User: How can a small protein grip a site where exposed strand edges need hydrogen-bond partners and nonpolar side chains lie among charged ones? The target is dTDP-4-dehydrorhamnose 3,5-epimerase from Pseudomonadota, and the design is a 74-residue minibinder.

Target: MKFIKCTLNDVKIIYPTVYHDKRGFFLEGFNEKKYQELLGVSGFVQDNISFSMKNVLRGMHFQKRFPQGKLVQVLYGSIYDVIVDLRKDSSTYLMWEGFHLDAREHAQLWVPPGFAHGFLTLSDSVYFTYKCTEYYRPLDECCLLWSDPEINIDWPIPNGELIVSEKDANGLFIKDFM

Starting binder: MRIVVVVLRRPEGRTAEDDGAVDGALRMELRPLEVPDIEEAFRRAEEFRRDPQVAAVLVLVRRKGPPFEPELAE

The two are predicted to dock like this:
Amino acid sequence: MKFIKCTLNDVKIIYPTVYHDKRGFFLEGFNEKKYQELLGVSGFVQDNISFSMKNVLRGMHFQKRFPQGKLVQVLYGSIYDVIVDLRKDSSTYLMWEGFHLDAREHAQLWVPPGFAHGFLTLSDSVYFTYKCTEYYRPLDECCLLWSDPEINIDWPIPNGELIVSEKDANGLFIKDFM
Amino acid sequence: MRIVVVVLRRPEGRTAEDDGAVDGALRMELRPLEVPDIEEAFRRAEEFRRDPQVAAVLVLVRRKGPPFEPELAE
């Protein structure tokens, strides 16, 4: 198992060891002992799966009182994943970073608690999964506007056809969380 | 906007078929890109994936902040 320490504080990209043969590949997608030690977490309690078509934007999501750490992976297709550091004591506070994640690399993005997370699908079909360190709590979920002008995320916006849920389209400005 | 392609390379003479049989030292290369947009960065990154010595390609994008200083570890 190899990993990259990213520039935003505590963010990592994990590359599982991949074993190839004539049938395809095998990898250990999760190992509780290895991942809890590497990421400094007490455990993962919930796994989520989504399917999305092309040009779907989801985000920017975080939980305020019960922050989630997320171990993110694309199982099929490709996305542009974006994270924003919302931890006021972090030296990378309010900075964002975008990641082109393609299922062919089997990369796993560690998004620490206290980050907002979202993504834009780039392929026709995307199967997306993530493990959470904290349960989904609907009354604690917050949405930072994906197009917030102060955070000013650069998105590869499609030719005028972007698919965004009503909730995500009506996300709050960063100043409303400060 | 700052764009960097991170290329993880296998040792010389190694390919994907060797990864599971040999714990090779991956070498990380950082390739800053001067491109008009993020979609061109993705196209340039795809070219690196064609090289069988390349184990992984990661495109990093940021508006502003400290220099890209990703670090490969085990």
């Amino acid at each position: 198992m190899k990993f990259i320490k990213c520039t935003l504080n505590d963010v990592k990209i994990i590359y599982p060891t991949v074993y190839h043969d004539k049938r395809g590949f095998f990898l250990e997608g999760f190992n509780e002992k290895k991942y809890q030690e590497l990421l400094g977490v007490s455990g993962f309690v919930q796994d989520n799966i989504s399917f999305s078509m092309k040009n779907v934007l989801r985000g920017m999501h975080f939980q305020k009182r019960f922050p989630q750490g997320k171990l993110v992976q694309v199982l099929y297709g490709s996305i542009y994943d974006v994270i924003v550091d919302l931890r006021k004591d972090s030296s990378t506070y309010l900075m964002w970073e975008g990641f082109h994640l393609d299922a062919r690399e089997h990369a796993q993005l560690w998004v620490p608690p206290g980050f907002a997370h979202g993504f834009l699908t780039l392929s026709d079909s995307v199967y997306f999964t993530y493990k959470c360190t904290e349960y989904y709590r609907p009354l604690d979920e917050c949405c930072l506007l994906w197009s917030d002008p102060e955070i000013n995320i650069d998105w590869p916006i499609p030719n005028g056809e972007l698919i965004v849920s009503e909730k995500d389209a009506n996300g709050l400005f960063i100043k409303d969380f400060m | 906007m700052r764009i960097v392609v991170v290329v993880l390379r296998r040792p010389e003479g190694r390919t994907a078929e060797d990864d599971g049989a040999v714990d090779g030292a991956l070498r990380m290369e950082l390739r800053p890109l001067e491109v008009p947009d993020i979609e061109e960065a993705f196209r340039r990154a795809e070219e690196f994936r064609r090289d069988p010595q390349v184990a992984a390609v990661l495109v990093l994008v940021r508006r502003k902040g400290p220099p890209f200083e990703p670090e490969l570890a085990e």

Model: It has to match backbone, shape and charge together. Binder strand 3 pairs with target Gly98 and His100, and strand 4 with target Phe3 and Lys5. Helix 1 adds nonpolar contacts and salt bridges. All structures and effects here are computed rather than measured, with each effect drawn from comparing predicted interfaces. Each variant is judged against the working design, the best one so far.

User: What do the binder mutations F42L, L60V and A73S do together?

Model: They are predicted to be neutral, so none is kept. In helix 1, Leu42 retains target His100 but gives up Tyr80, Leu122 and Pro156. In strand 3, Val60 keeps target Phe99 and adds Glu97, while Ser73 preserves strand 4's backbone bond to target Phe3.

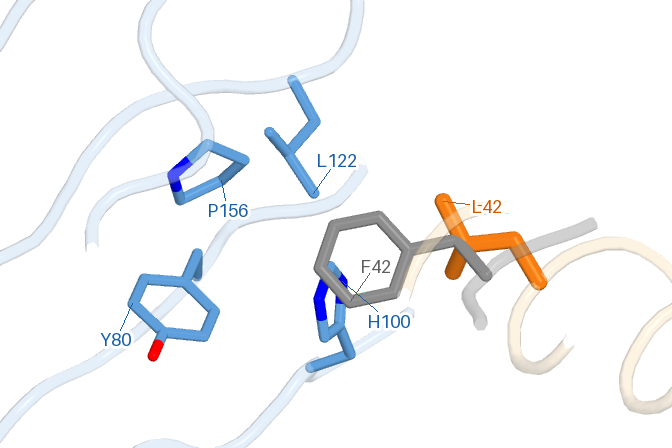
F42L is shown with the old side chain gray, the new one orange, and target Tyr80, His100, Leu122 and Pro156 blue. Dashes in these pictures mark polar contacts in a single prediction; the text counts only contacts that most of the models share.

User: What about V61R in strand 3?

Model: It ranks lower. Valine rests against target Tyr80, Trp96 and Gly98 and pairs with the Gly98 backbone. Arginine touches target Trp96 and Asp154, and the backbone bonds to both Gly98 and His100 disappear. The long, charged side chain probably disturbs strand pairing.

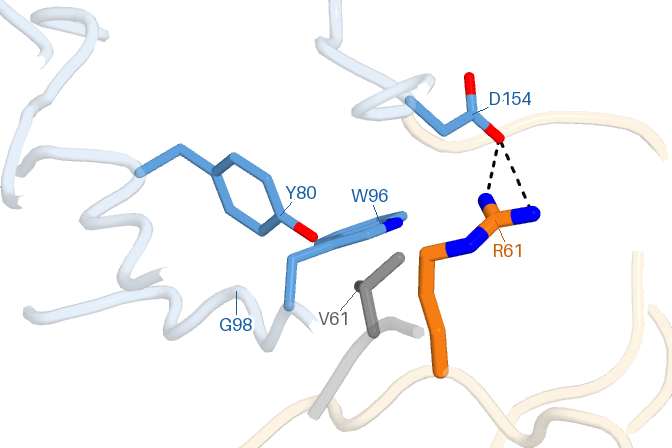
V61R is shown with target Tyr80, Trp96, Gly98 and Asp154.

User: And L60D, next door?

Model: Predicted affinity decreases sharply. Leucine covers target Phe99, whereas aspartate sits against target Glu97, and the binder shifts. Trading a nonpolar contact for repulsion between carboxylates is the likely cost.

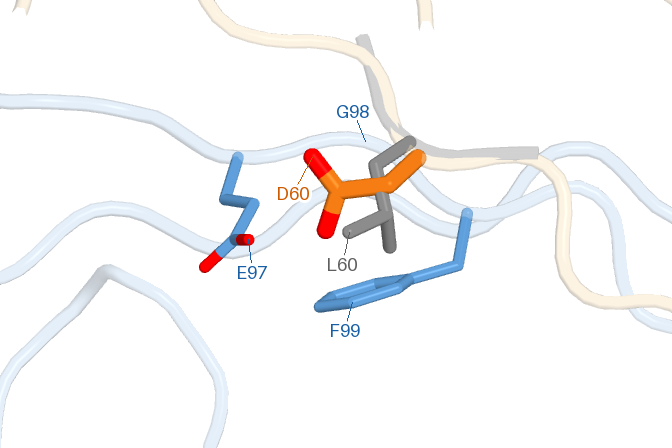
L60D appears beside target Glu97, Gly98 and Phe99.

User: How does R62K fare on the same strand?

Model: It ranks far lower. Arginine lies against target Thr7 and Glu97, but lysine only grazes Thr7 and Trp96. Binder Pro66 also leaves target Met95, and binder Glu69 loses its hydrogen bond to target Thr7. Positive charge alone seems insufficient, so arginine's reach and flat tip may matter.

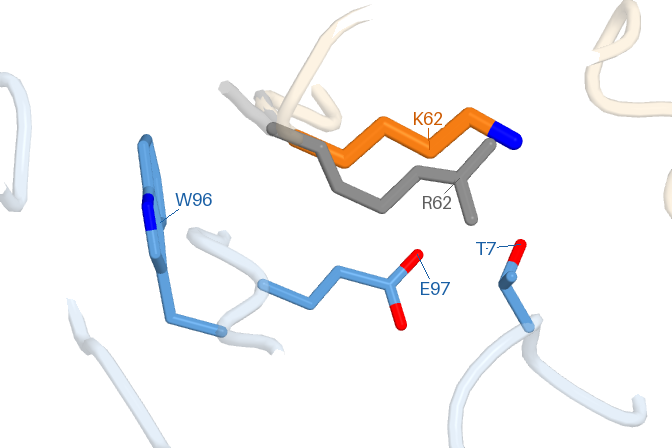
R62K is drawn with target Thr7, Trp96 and Glu97.

User: What happens with A16S, in a loop?

Model: The ranking is about level, and alanine stays. It only brushes target His20, and serine has no stable contact, so little seems at stake. Backbone bonds appear to target Val18 and His20, while contacts with target Lys2, Ile4 and Thr7 drop away.

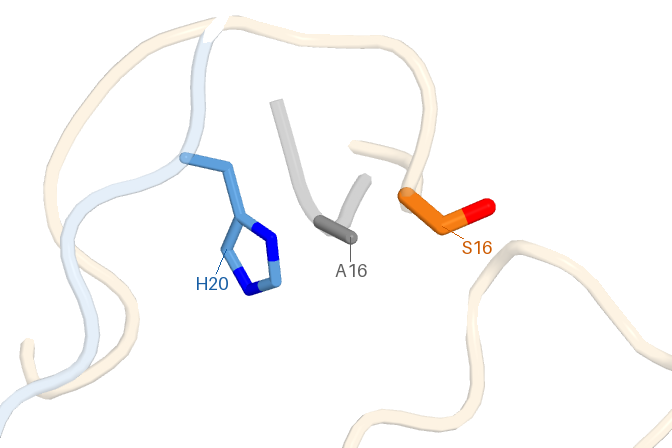
A16S is shown with target His20.

User: And L72D in strand 4?

Model: It is predicted to be strongly deleterious. Leucine only skims target Lys2, Phe3 and Ile4, yet with aspartate the binder cannot be placed reliably. Those light contacts don't explain this, though aspartate's poor fit to strands might.

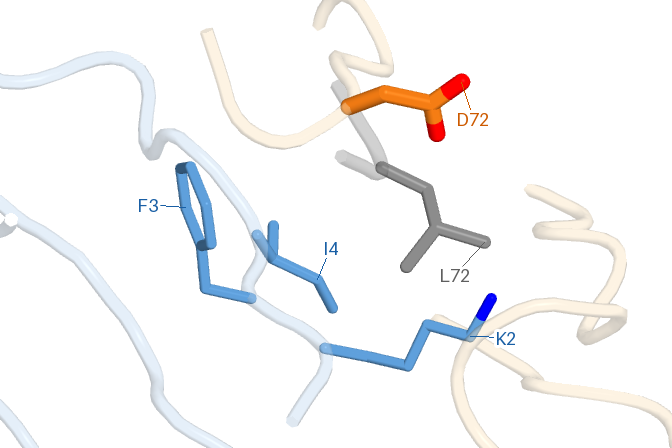
L72D, overlaid on the earlier pose, appears with target Lys2, Phe3 and Ile4.

User: What does E46M do in helix 1?

Model: This variant ranks much lower. Glutamate forms a salt bridge with target Arg104, which uncharged methionine cannot replace, and no dependable binding arrangement emerges. The charge pair may help position the helix.

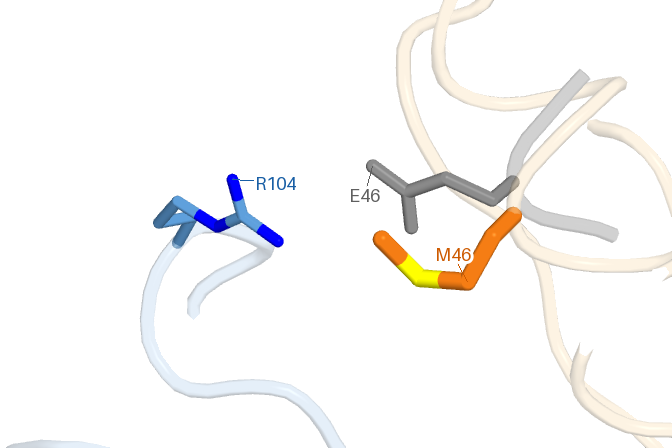
E46M is drawn with target Arg104.

User: How about F42R?

Model: Predicted affinity decreases greatly. Phenylalanine sits among target Tyr80, His100, Leu122 and Pro156, while arginine leaves the binder's placement uncertain. This largely nonpolar patch probably accommodates a charge poorly.

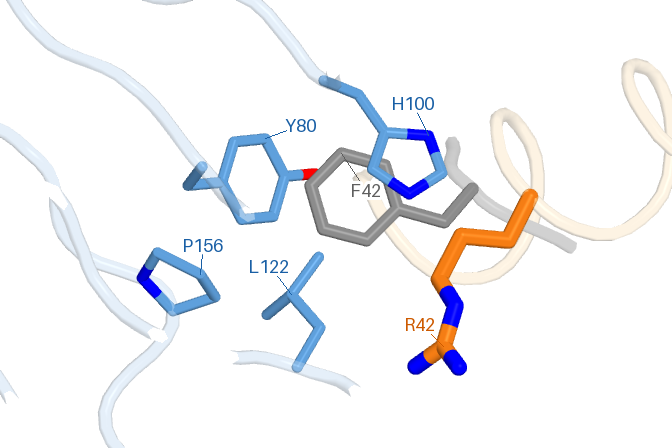
F42R appears with target Tyr80, His100, Leu122 and Pro156.

User: What if E46K, V59R and F68V come together?

Model: The set is predicted to be highly deleterious. Beforehand, binder Glu46 pairs with target Arg104, binder Val59 bonds to the backbone of target His100, and the binder's loop residue Phe68 grazes target Thr7 and Glu97. Afterwards, the complex is too uncertain to read. Lysine could repel target Arg104, but no mutation can be singled out.

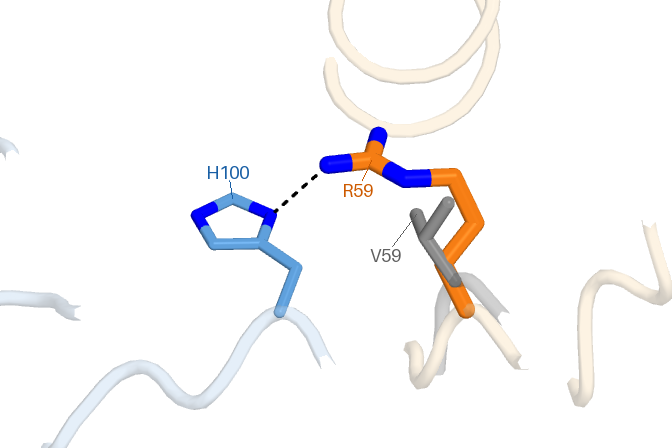
V59R is shown with target His100.

User: And F42V?

Model: It ranks higher and becomes the working design. Valine keeps only target His100, giving up the ring's contacts with Tyr80, Leu122 and Pro156. The contacts don't explain the gain, though a compact nonpolar side chain may let the helix settle more easily.

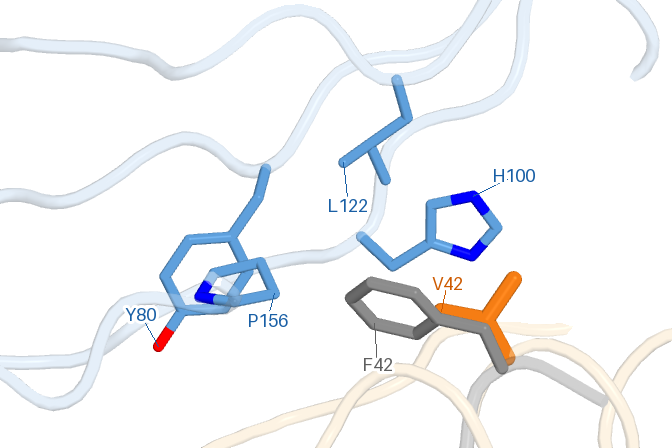
F42V is drawn with target Tyr80, His100, Leu122 and Pro156.

User: What comes of R63K, P66D and E71Q?

Model: A large decrease in predicted affinity. In the binder's loop, Arg63 contacts target Trp96, hydrogen-bonds to Asn152 and forms a salt bridge with Asp154, whereas lysine merely brushes Trp96. Binder Asp66 keeps target Met95 but loses Thr7, and Gln71 in strand 4 loses the backbone bond to target Lys5. Any of these losses could contribute.

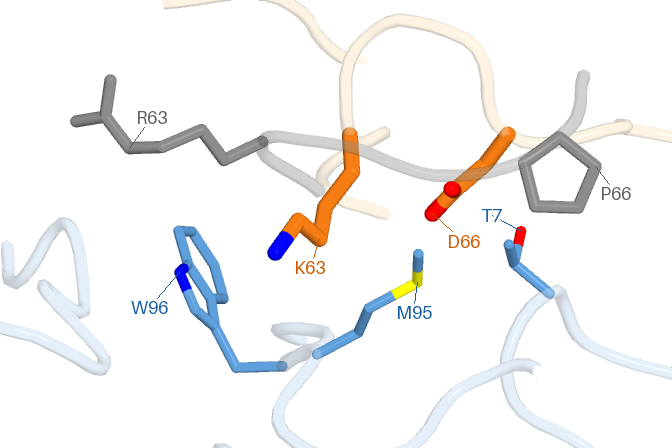
R63K and P66D appear with target Thr7, Met95 and Trp96, with the old binder overlaid on the new pose.

User: What about L60V by itself?

Model: It is predicted to be beneficial and joins the working design. Like leucine, valine contacts target Phe99. Binder Leu58 now reaches that ring too, although binder Arg62 no longer rests against target Glu97. Valine's preference for strands may help. The earlier neutral combination included this mutation, so its effect seems to depend on context.

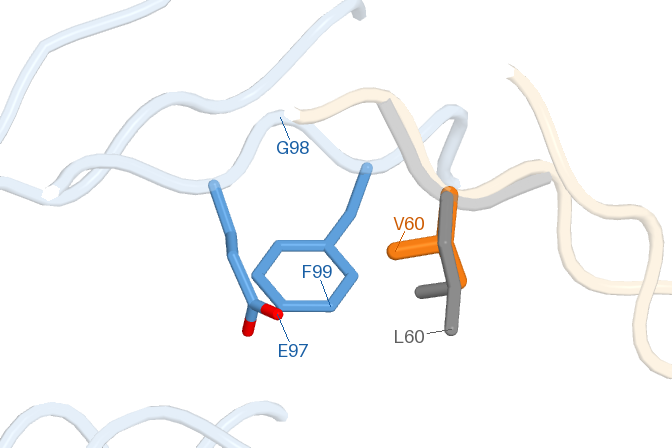
L60V is shown beside target Glu97, Gly98 and Phe99.

User: How do V6I, V22G and Q53A fare?

Model: Predicted affinity increases, and all three carry forward. In strand 1, Ile6 sits against target Ile4, which valine scarcely reaches. Binder Leu8 also gains contact with target Ile4, and binder Leu26 with target Lys2. Binder loop positions 22 and 53 have no lasting contact before or after. Fuller nonpolar packing is a plausible cause, but V6I is not tested alone.

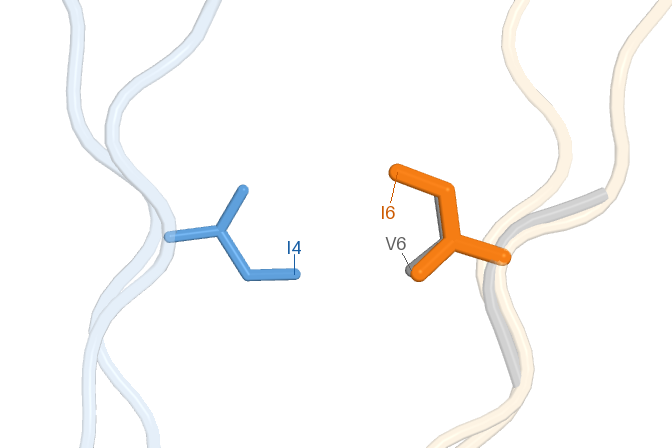
V6I appears with target Ile4.

User: And L26V, in a loop?

Model: That variant ranks far lower. Leucine lies along target Lys2, which the shorter valine hardly reaches. Binder Leu8 also loses target Ile4, and binder Arg62 loses a salt bridge to target Glu97. Side-chain length appears to matter here.

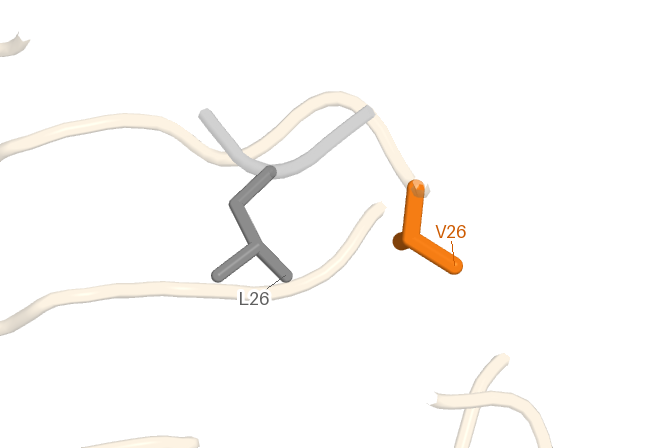
L26V is shown with the old binder overlaid on the new pose and no target residue near enough to draw.

User: What does A16R do?

Model: Predicted affinity is essentially unchanged, so the working design stands. Alanine by now rests against target His20, and arginine does the same without finding another partner. As with serine, the position seems tolerant.

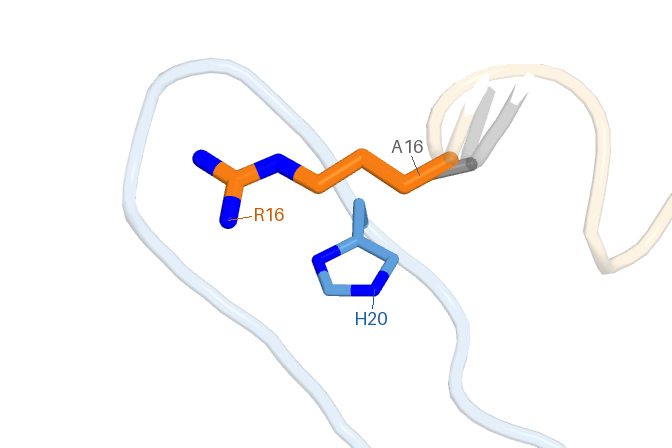
A16R is drawn with target His20.

User: How about L8Y in strand 1?

Model: It is predicted to be strongly deleterious. Both residues contact target Ile4 and Tyr15. Despite some new contacts elsewhere, binder Ile38 loses target Asp154 and Trp155, and binder Leu58 loses target Phe99. The larger ring may nudge the rest of the interface out of place.

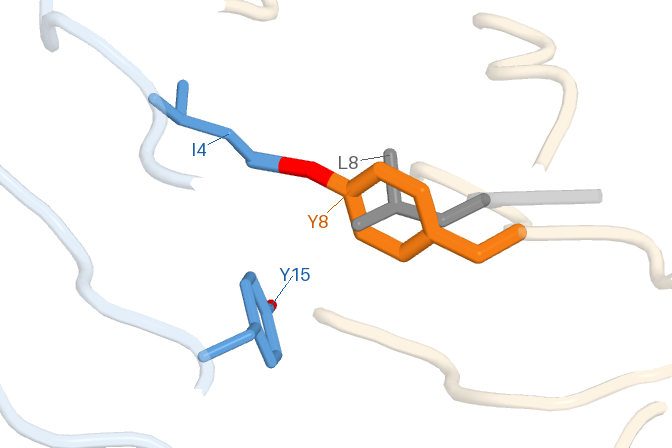
L8Y appears with target Ile4 and Tyr15.

User: What about G20P, M28Q and V42F?

Model: Together they rank much lower. In the binder's loop, Pro20 loses glycine's faint contact with target Thr17, Val18 and Tyr19, while Gln28 in strand 2 newly grazes target Ile4. Binder Phe42 adds target Leu122 and Pro156 to His100, but contacts with target Met95 and Trp155 and a salt bridge to Lys2 vanish. Proline might constrain the loop, though the cause isn't isolated.

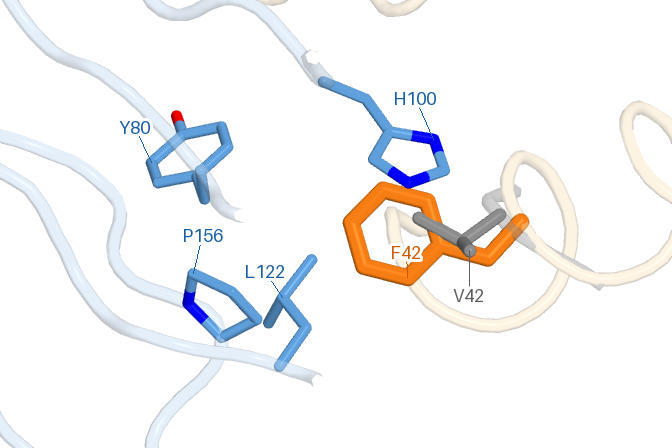
V42F is shown with target Tyr80, His100, Leu122 and Pro156.

User: And A21E, R31Y and V42F?

Model: This combination is predicted to be neutral and is not kept. Glu21, in a binder loop, begins to brush target Tyr19, and position 31 in strand 2 stays off the interface. Binder Phe42 regains target Tyr80, Leu122 and Pro156. Phenylalanine thus seems acceptable in some settings, though its extra contacts bring no net gain here.

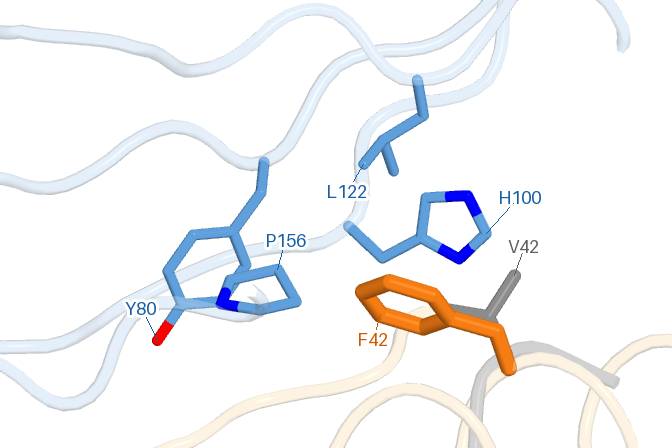
V42F is drawn with target Tyr80, His100, Leu122 and Pro156.

User: Which design ranks highest overall?

Model: The one carrying V6I, V22G, F42V, Q53A and L60V. It ranks far higher than the start, and its interface is confidently predicted.

Final binder: MRIVVIVLRRPEGRTAEDDGAGDGALRMELRPLEVPDIEEAVRRAEEFRRDPAVAAVLVVVRRKGPPFEPELAE

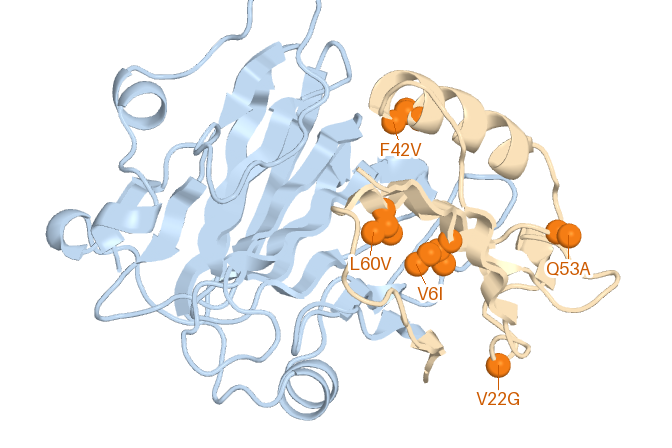
The final complex shows the target in pale blue and the binder in pale orange, with mutated side chains as orange spheres.

User: What does this target want from a binder?

Model: The predictions favor backbone pairing along two edges: binder Val59 and Val61 with target His100 and Gly98, and binder Glu71 and Ala73 with target Lys5 and Phe3.

Around those, they favor nonpolar side chains of suitable size. Valine suits binder position 42 against target His100, and position 60 against target Phe99. Leucines at binder positions 8 and 26 cover target Ile4 and Lys2, possibly helped by binder Ile6. Leucine is also preferred to aspartate at binder position 72, despite its slight contact.

Among charged residues, they favor keeping binder Glu46 opposite target Arg104 and binder Arg62 opposite target Glu97, with less certain support for binder Arg63. They argue against putting charge at binder positions 42, 60, 61 or 72, lysine at 62, tyrosine at 8, or the shorter valine at 26.